# Swaps in a minibinder against a plasmid stability protein

The target was a plasmid stability protein from a mine drainage metagenome, possibly a single domain of it.

Target sequence: MYVSVLAIAELYRGIELLPASRRRSELEAKLAEFIDRFGERILPFGVHDAARWGRLDAQSSSNGRTLPMTDGMLAAVALERHLSIVTRNTRDFDGSGASILNPWS

Starting binder: MTEEEFDELSDEIDEIVEELRKVNPDDPESAKELAEYLTEILEESAESDAEDVRALIQVAARLAILMISFEKGLPLPGFAPKQ

Predicted starting complex, target first:
């Protein structure tokens, strides 16, 4: 199992929206703990993933279908690295071409 | 949001985390019920007018899902090798 660095980015963005507090500090500490424990299973978004996303998004735009940028970038990582997207929200990735797995269904 | 309101929401989130920790990973129905519960909480938080209230609930719930799923060996949102 792998997690995208983009999921980590969204968590940090959410933390930054919080006012300073004991709870914000606890969430920051928990996120740091997760990052440390998950280690190399956190996949970067590299140059090859970026090239894949550019092709995917441009093709989708010309067909009149665009994913939100984050979903498109996740699909690009999955396609470039030959992975399945593990998600509860399978319809969010319809038309992306990525393999989808919902182990909670 | 005031510090008091933030503390009250934080206590509510601790209750959610306690419910998450009760999940039995060997029982598929338990995991399904939990996913439905979390989906409802995330949907309710998305309807809030206050961005910081939405951020708190969404960050806490998503992080709890990741941490507890990892600790209990449950499936994680992310990527997996193709079969």
């Amino acid at each position: 199992m792998y997690v995208s660095v983009l999921a980590i980015a969204e968590l940090y963005r959410g933390i930054e929206l919080l006012p300073a507090s004991r709870r914000r500090s606890e969430l920051e500490a928990k996120l740091a703990e997760f990052i440390d424990r998950f280690g190399e299973r956190i996949l970067p978004f590299g140059v090859h993933d970026a090239a894949r996303w550019g092709r995917l998004d441009a093709q989708s735009s010309s067909n009149g279908r665009t994913l939100p940028m984050t979903d498109g970038m996740l699909a690009a990582v999955a396609l470039e690295r030959h992975l399945s997207i593990v998600t509860r929200n399978t319809r969010d990735f319809d038309g992306s071409g990525a393999s989808i797995l919902n182990p909670w269904s | 949001m005031t510090e008091e309101e933030f503390d009250e929401l934080s206590d509510e989130i601790d209750e959610i985390v306690e419910e998450l920790r009760k999940v039995n990973p060997d029982d598929p129905e338990s995991a399904k019920e939990l996913a439905e519960y979390l989906t409802e909480i995330l949907e309710e938080s998305a309807e809030s007018d206050a961005e910081d209230v939405r951020a708190l609930i969404q960050v806490a719930a998503r992080l709890a899902i990741l941490m507890i799923s990892f600790e209990k060996g449950l499936p994680l949102p992310g990527f997996a090798p193709k079969q």

Every structure and binding effect described here was computed by a prediction model, not measured.

## Round 1: A35I+E71R

The binder's Ala35, in helix 2, grazed target Arg88, while its Glu71, in helix 3, formed a salt bridge with target Arg37. Swapping both was computed to be unfavorable, and the starting design remained the baseline. The model could not place the variant reliably. Arginine at 71 may have turned attraction to Arg37 into repulsion, but the two swaps were not separated here.

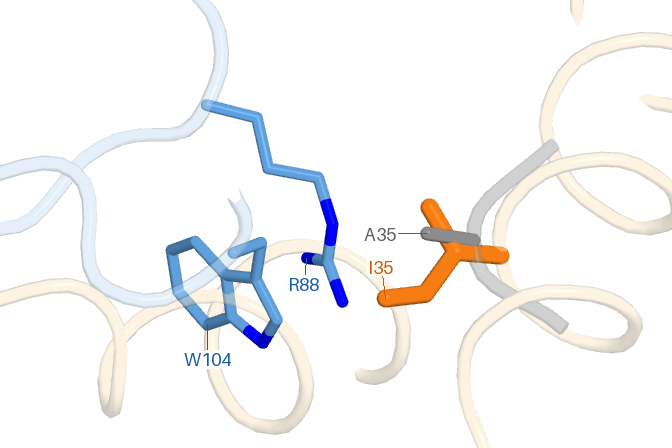
A35I is overlaid on the earlier pose near target Arg88 and Trp104, with the old side chain gray, the new one orange and target residues blue. Only one of the repeated predictions is pictured each time, with dashes for its possible hydrogen bonds; the text counts only contacts that most of the models share.

## Round 2: F6R+F70G

Binder Phe6, in helix 1, rested against target Pro19, Ser21 and Arg23, and binder Phe70, in helix 3, against target Arg37 and Phe38. The double swap gave a poorer predicted binder and was dropped. No trustworthy pose emerged. Arginine near Arg23 could be repelled, and glycine both removes a packing ring and tends to loosen a helix, so either could have contributed.

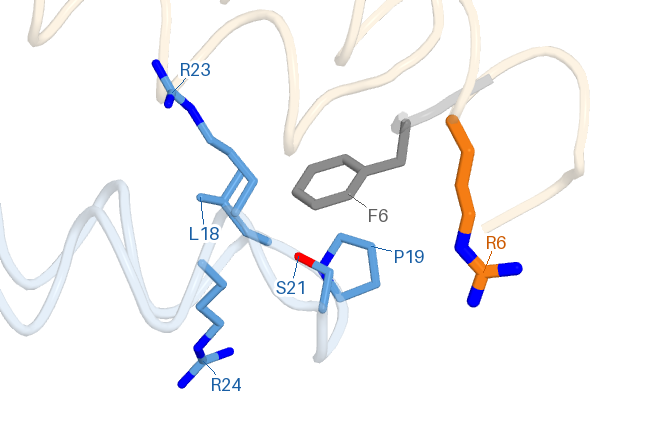
F6R is overlaid on the earlier pose beside target Pro19, Ser21 and Arg23.

## Round 3: N24Y+P77F

Both binder positions lay in loops: Asn24 had no lasting target contact, and Pro77 leaned on target Trp104. The modelled interaction got stronger, and this variant became the baseline.

Tyr24 still had no steady partner, whereas Phe77 packed against target Val3 and Ala7. Binder Lys32 and Glu36 now met Trp104, while helix 3 gave up contacts with target Gly14, Leu17 and Arg37. Replacing proline may have let the tail settle differently, though neither swap could be credited alone.

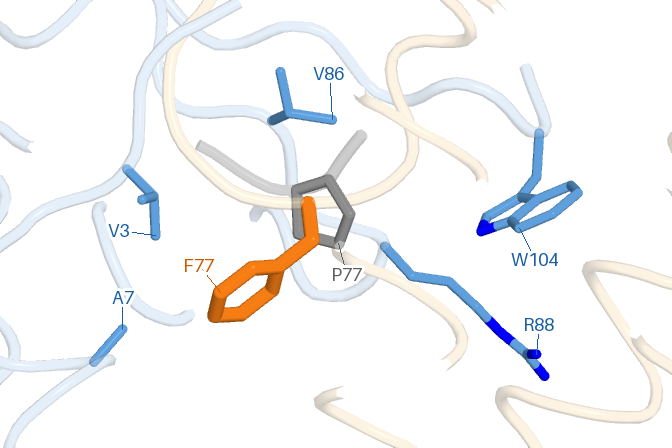
P77F is shown with target Val3, Ala7 and Trp104.

## Round 4: L63V+F77M

Binder Leu63, in helix 3, nestled among target Leu11, Leu27, Lys30 and Leu31, and binder Phe77 touched Val3 and Ala7. Predicted binding hardly moved, so the baseline stood. The shorter Val63 kept only Leu11 and Lys30, and Met77 just brushed target Met1, Tyr2 and Val86. Both sites apparently accepted other nonpolar side chains.

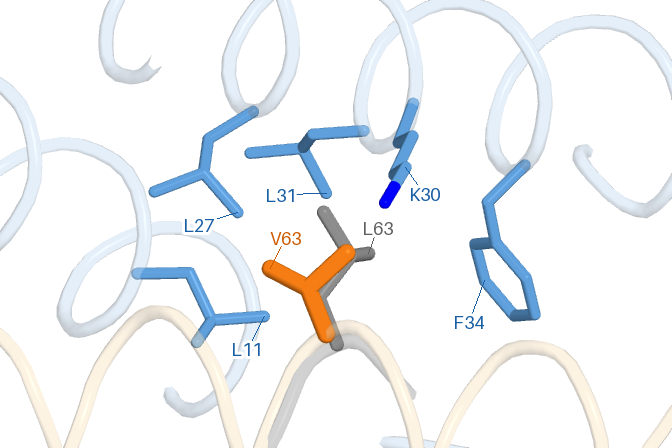
L63V is shown among target Leu11, Leu27, Lys30 and Leu31.

## Round 5: A60L

Ala60, in the binder's helix 3, only skimmed target Leu27. Leucine was disfavored by the calculation and was not kept.

Leu60 did pack on Leu27, but contacts shifted elsewhere. Binder Val23 and Ile41 reached target Trp104 and Arg23, respectively, while binder Ser10 left Arg23 and the salt bridge from binder Asp14 to target Lys30 broke. The extra bulk may have pushed the helices into a less comfortable fit.

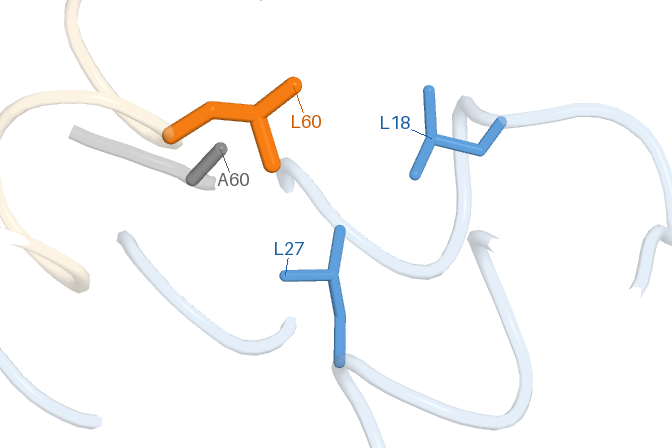
A60L is shown beside target Leu18 and Leu27.

## Round 6: F77I

Isoleucine replaced the binder's Phe77, which lay against target Val3 and Ala7. The calculation was indifferent, and phenylalanine stayed. Ile77 made only glancing contact with target Met1, Tyr2 and Val86, suggesting that the ring's packing added little.

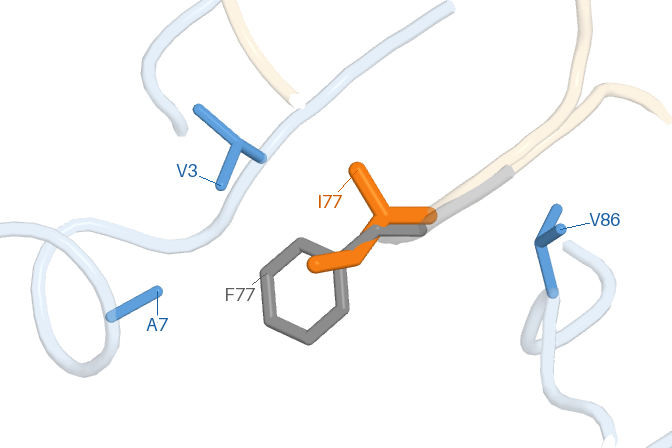
F77I is shown with target Val3, Ala7 and Val86.

## Round 7: E33K

Glu33, in the binder's helix 2, had no regular partner on the target. Reversing its charge was computed to be neutral and was not adopted. Lys33 found no partner either, so the position was probably too far from the interface to matter.

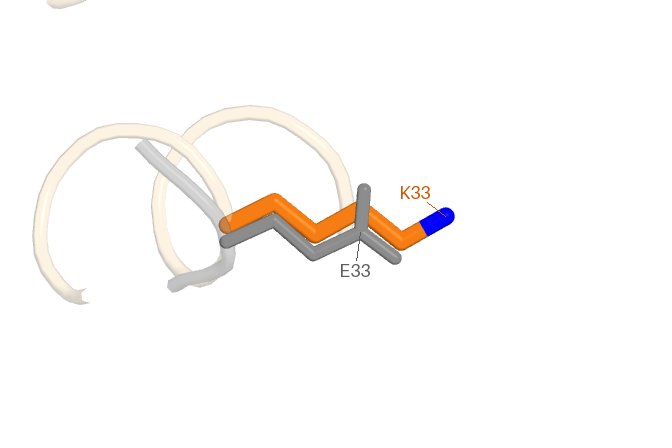
E33K is shown with no target residue near enough to draw.

## Round 8: L66M

Binder Leu66, in helix 3, touched target Val3 and Phe34. The variant was about as likely to bind, by the model, and the baseline held. Met66 kept Phe34 and traded Val3 for target Leu11, plausibly an even exchange for a flexible, nonpolar side chain of similar size.

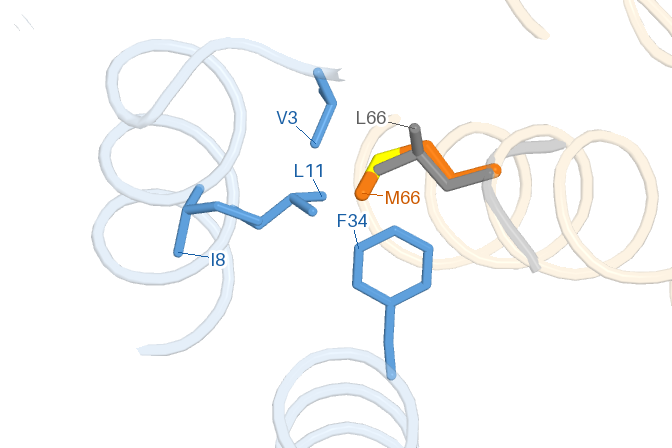
L66M is shown with target Val3, Leu11 and Phe34.

## Round 9: F77V

This swap put valine in place of binder Phe77, the neighbor of target Val3 and Ala7. The modelled interaction stayed much the same, and the swap was set aside. Like isoleucine, Val77 merely grazed target Met1, Tyr2 and Val86, so size seemed unimportant here.

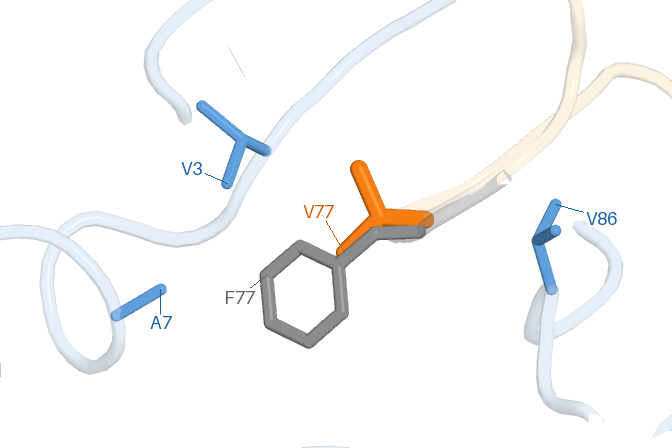
F77V is shown near target Val3, Ala7 and Val86.

## Round 10: F77A+K82L

In the binder's tail, Phe77 contacted target Val3 and Ala7, and Lys82 lay along target His82, Leu83 and Ser99. The pair was neither favored nor disfavored by the calculation, leaving the baseline in place. Ala77 scarcely reached the target, while Leu82 kept His82 and Leu83 and exchanged Ser99 for Ser84. Lysine's carbon chain may have mattered more than its charge.

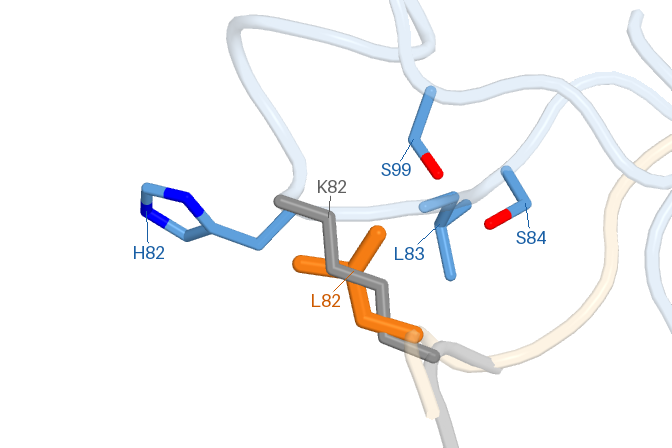
K82L is shown with target His82, Leu83, Ser84 and Ser99.

## Round 11: A35I

On this baseline, binder Ala35 lightly touched target Trp104. Isoleucine gave an equivalent predicted binder and was not retained. Ile35 packed on Trp104 and binder Ser69 reached target Met1, but binder Leu63 lost target Leu27. This tolerance pointed toward E71R as the trouble in round 1, although the baselines differed.

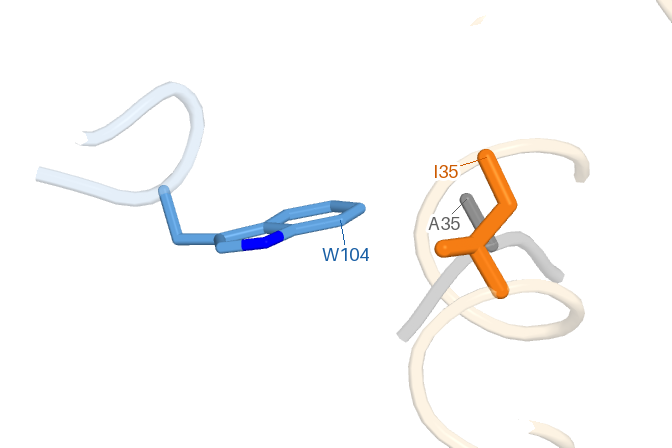
A35I is shown beside target Trp104.

## Round 12: D7N+E40D

Binder Asp7, in helix 1, formed a salt bridge with target Arg23, and binder Glu40, in helix 2, formed one with target Arg88. Predicted binding was essentially unchanged, and neither swap went forward. Asn7 hydrogen-bonded to Arg23 and Asp40 still paired with Arg88, so these conservative replacements seemed to preserve both links.

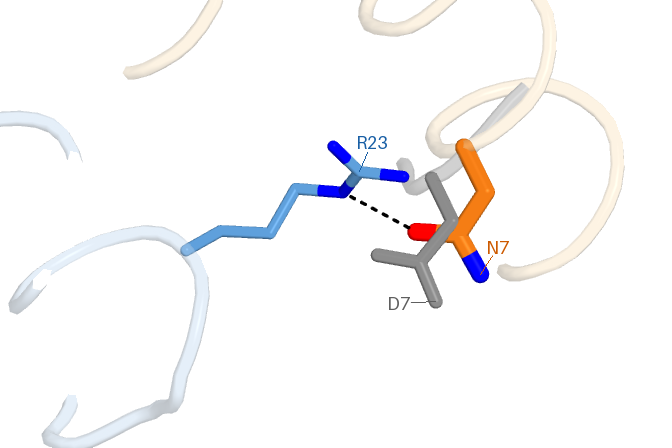
D7N is shown next to target Arg23.

## Round 13: L63Y

Tyrosine replaced binder Leu63 in its seat among target Leu11, Leu27, Lys30 and Leu31. The modelled interaction got weaker, so leucine stayed.

Tyr63 hydrogen-bonded to the backbone of Lys30 and packed on Lys30 and Leu31, but no longer touched Leu11 or Leu27. Farther along the helix, binder Glu71 lost its salt bridge with target Arg37. Since valine had been tolerated, the large, polar-tipped ring was probably a poor fit for this hydrophobic site.

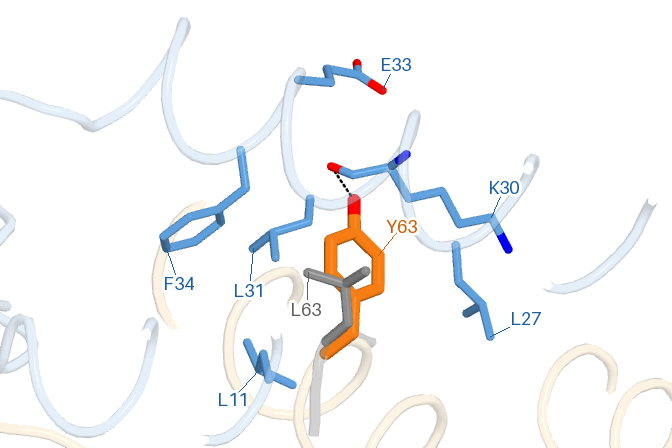
L63Y is shown among target Leu11, Leu27, Lys30 and Leu31.

## Round 14: F77A

Binder Phe77, packed against target Val3 and Ala7, was now trimmed to alanine on its own. The computed effect was negligible, and the baseline was kept. Ala77 only skimmed target Met1, Tyr2 and Val86, and binder Leu63 slipped off target Leu27. With the ring apparently dispensable, the gain in round 3 may have come from removing proline or from Tyr24.

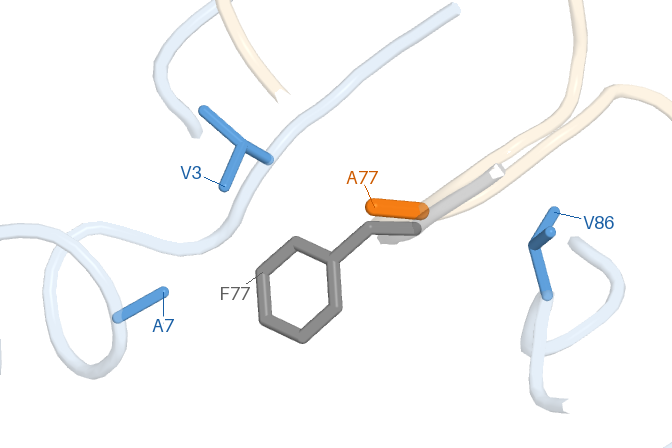
F77A is shown with target Val3, Ala7 and Val86.

## Round 15: E40Q+R62Y

Binder Glu40 paired with target Arg88, and binder Arg62, in helix 3, lay against target Leu11. The model rated the variant about level with the baseline, which stayed. Gln40 lost the salt bridge, while Tyr62 packed on target Ala7 and Leu11. Helix 3 also regained target Gly14 and Leu17 but lost Leu27. Gains and losses may have cancelled, or neither position mattered much in this pose.

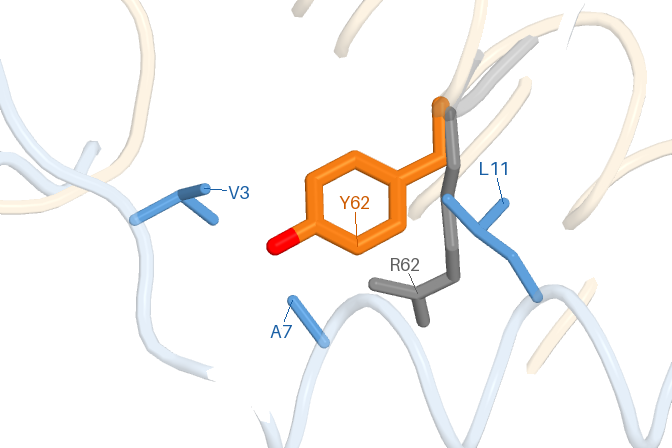
R62Y is shown with target Val3, Ala7 and Leu11.

## Round 16: D7H

Binder Asp7 held a salt bridge with target Arg23. Histidine was computed to be strongly favorable, and this design became the baseline.

His7 itself had no steady target contact. Instead, binder Glu40 took over the salt bridge with Arg23, binder Ile41 packed against that arginine, and binder Val23 met target Trp104. Helix 1 lost its Ser10 and Asp14 contacts with target Arg23 and Lys30.

Releasing Arg23 from position 7, which asparagine had not done, may have allowed a better arrangement. The contacts did not fully explain the gain, since those of Val23 and Ile41 had also appeared with A60L.

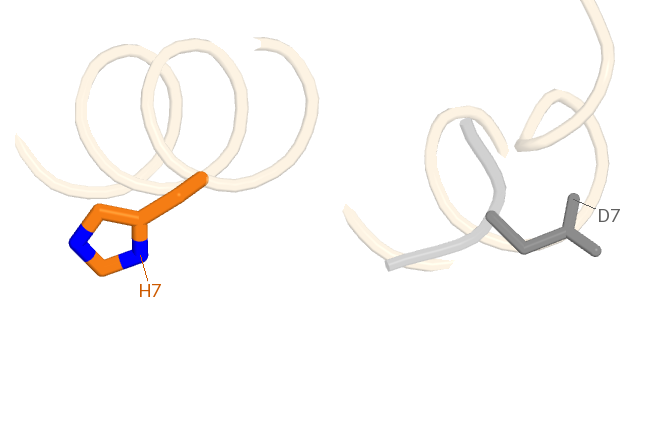
D7H is shown with the old binder overlaid on the new pose and no target residue within drawing range.

## Round 17: E40A

Binder Glu40, now bridged to target Arg23, was cut back to alanine. The variant was far less likely to bind, by the model, and was discarded.

Ala40 had no stable target contact. Binder Glu44 and Ile41 also lost Arg23, and binder Val23 left Trp104, while binder Ser10 hydrogen-bonded to Arg23. Glu40 therefore seemed to anchor the new arrangement. Aspartate and glutamine had been tolerated earlier, but the position then faced Arg88.

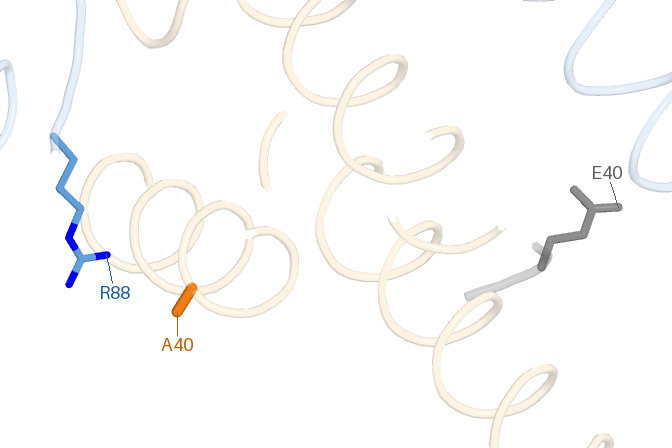
E40A is shown near target Arg88, with the old binder overlaid on the new pose.

## What the predictions favored

The best design came from round 16 and carried D7H+N24Y+P77F. It was a far better predicted binder than the start, with a confidently modelled interface.

Final binder: MTEEEFHELSDEIDEIVEELRKVYPDDPESAKELAEYLTEILEESAESDAEDVRALIQVAARLAILMISFEKGLPLFGFAPKQ

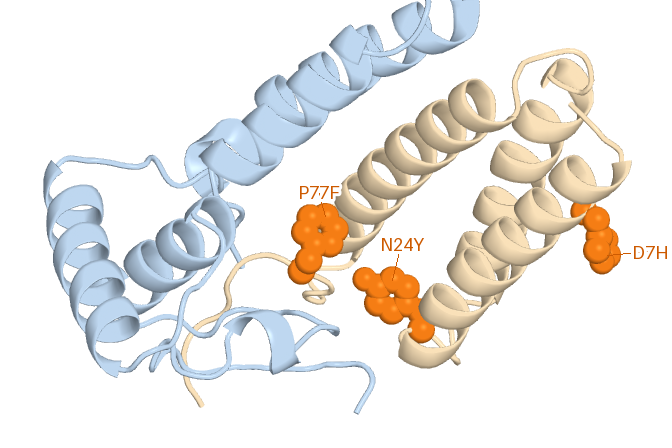
The whole complex shows the target in pale blue, the binder in pale orange and the side chains that differ from the start as orange spheres.

The predictions favored a nonpolar face on binder helix 3. Leu56, Val59, Ala60, Leu63, Leu66, Met67 and Phe70 covered a target surface that included Leu11, Leu18, Leu27, Leu31, Phe34 and Phe38. A small residue suited position 60 and an aliphatic one suited 63, while 66 accepted leucine or methionine.

Acidic binder residues met the target's arginines: Glu40 paired with Arg23, Glu44 with Arg22 and Arg23, and Glu71 with Arg37. The evidence was clearest for Glu40. At binder position 7, histidine was favored over residues that held on to Arg23.

In the tail, binder Gly78, Phe79 and Ala80 made backbone hydrogen bonds with target Val86, Tyr2 and Ser84, respectively. The Phe79 ring sat among target residues including Val3, Leu43, Leu74 and Ile85, though it was never swapped. Binder positions 33, 35, 77 and 82 tolerated the replacements tried on the round 3 baseline.

The calculations argued against added bulk at binder positions 60 and 63 and against removing the Glu40 side chain. Less certainly, because the swaps came in pairs, they also argued against arginine at 6 or 71 and glycine at 70.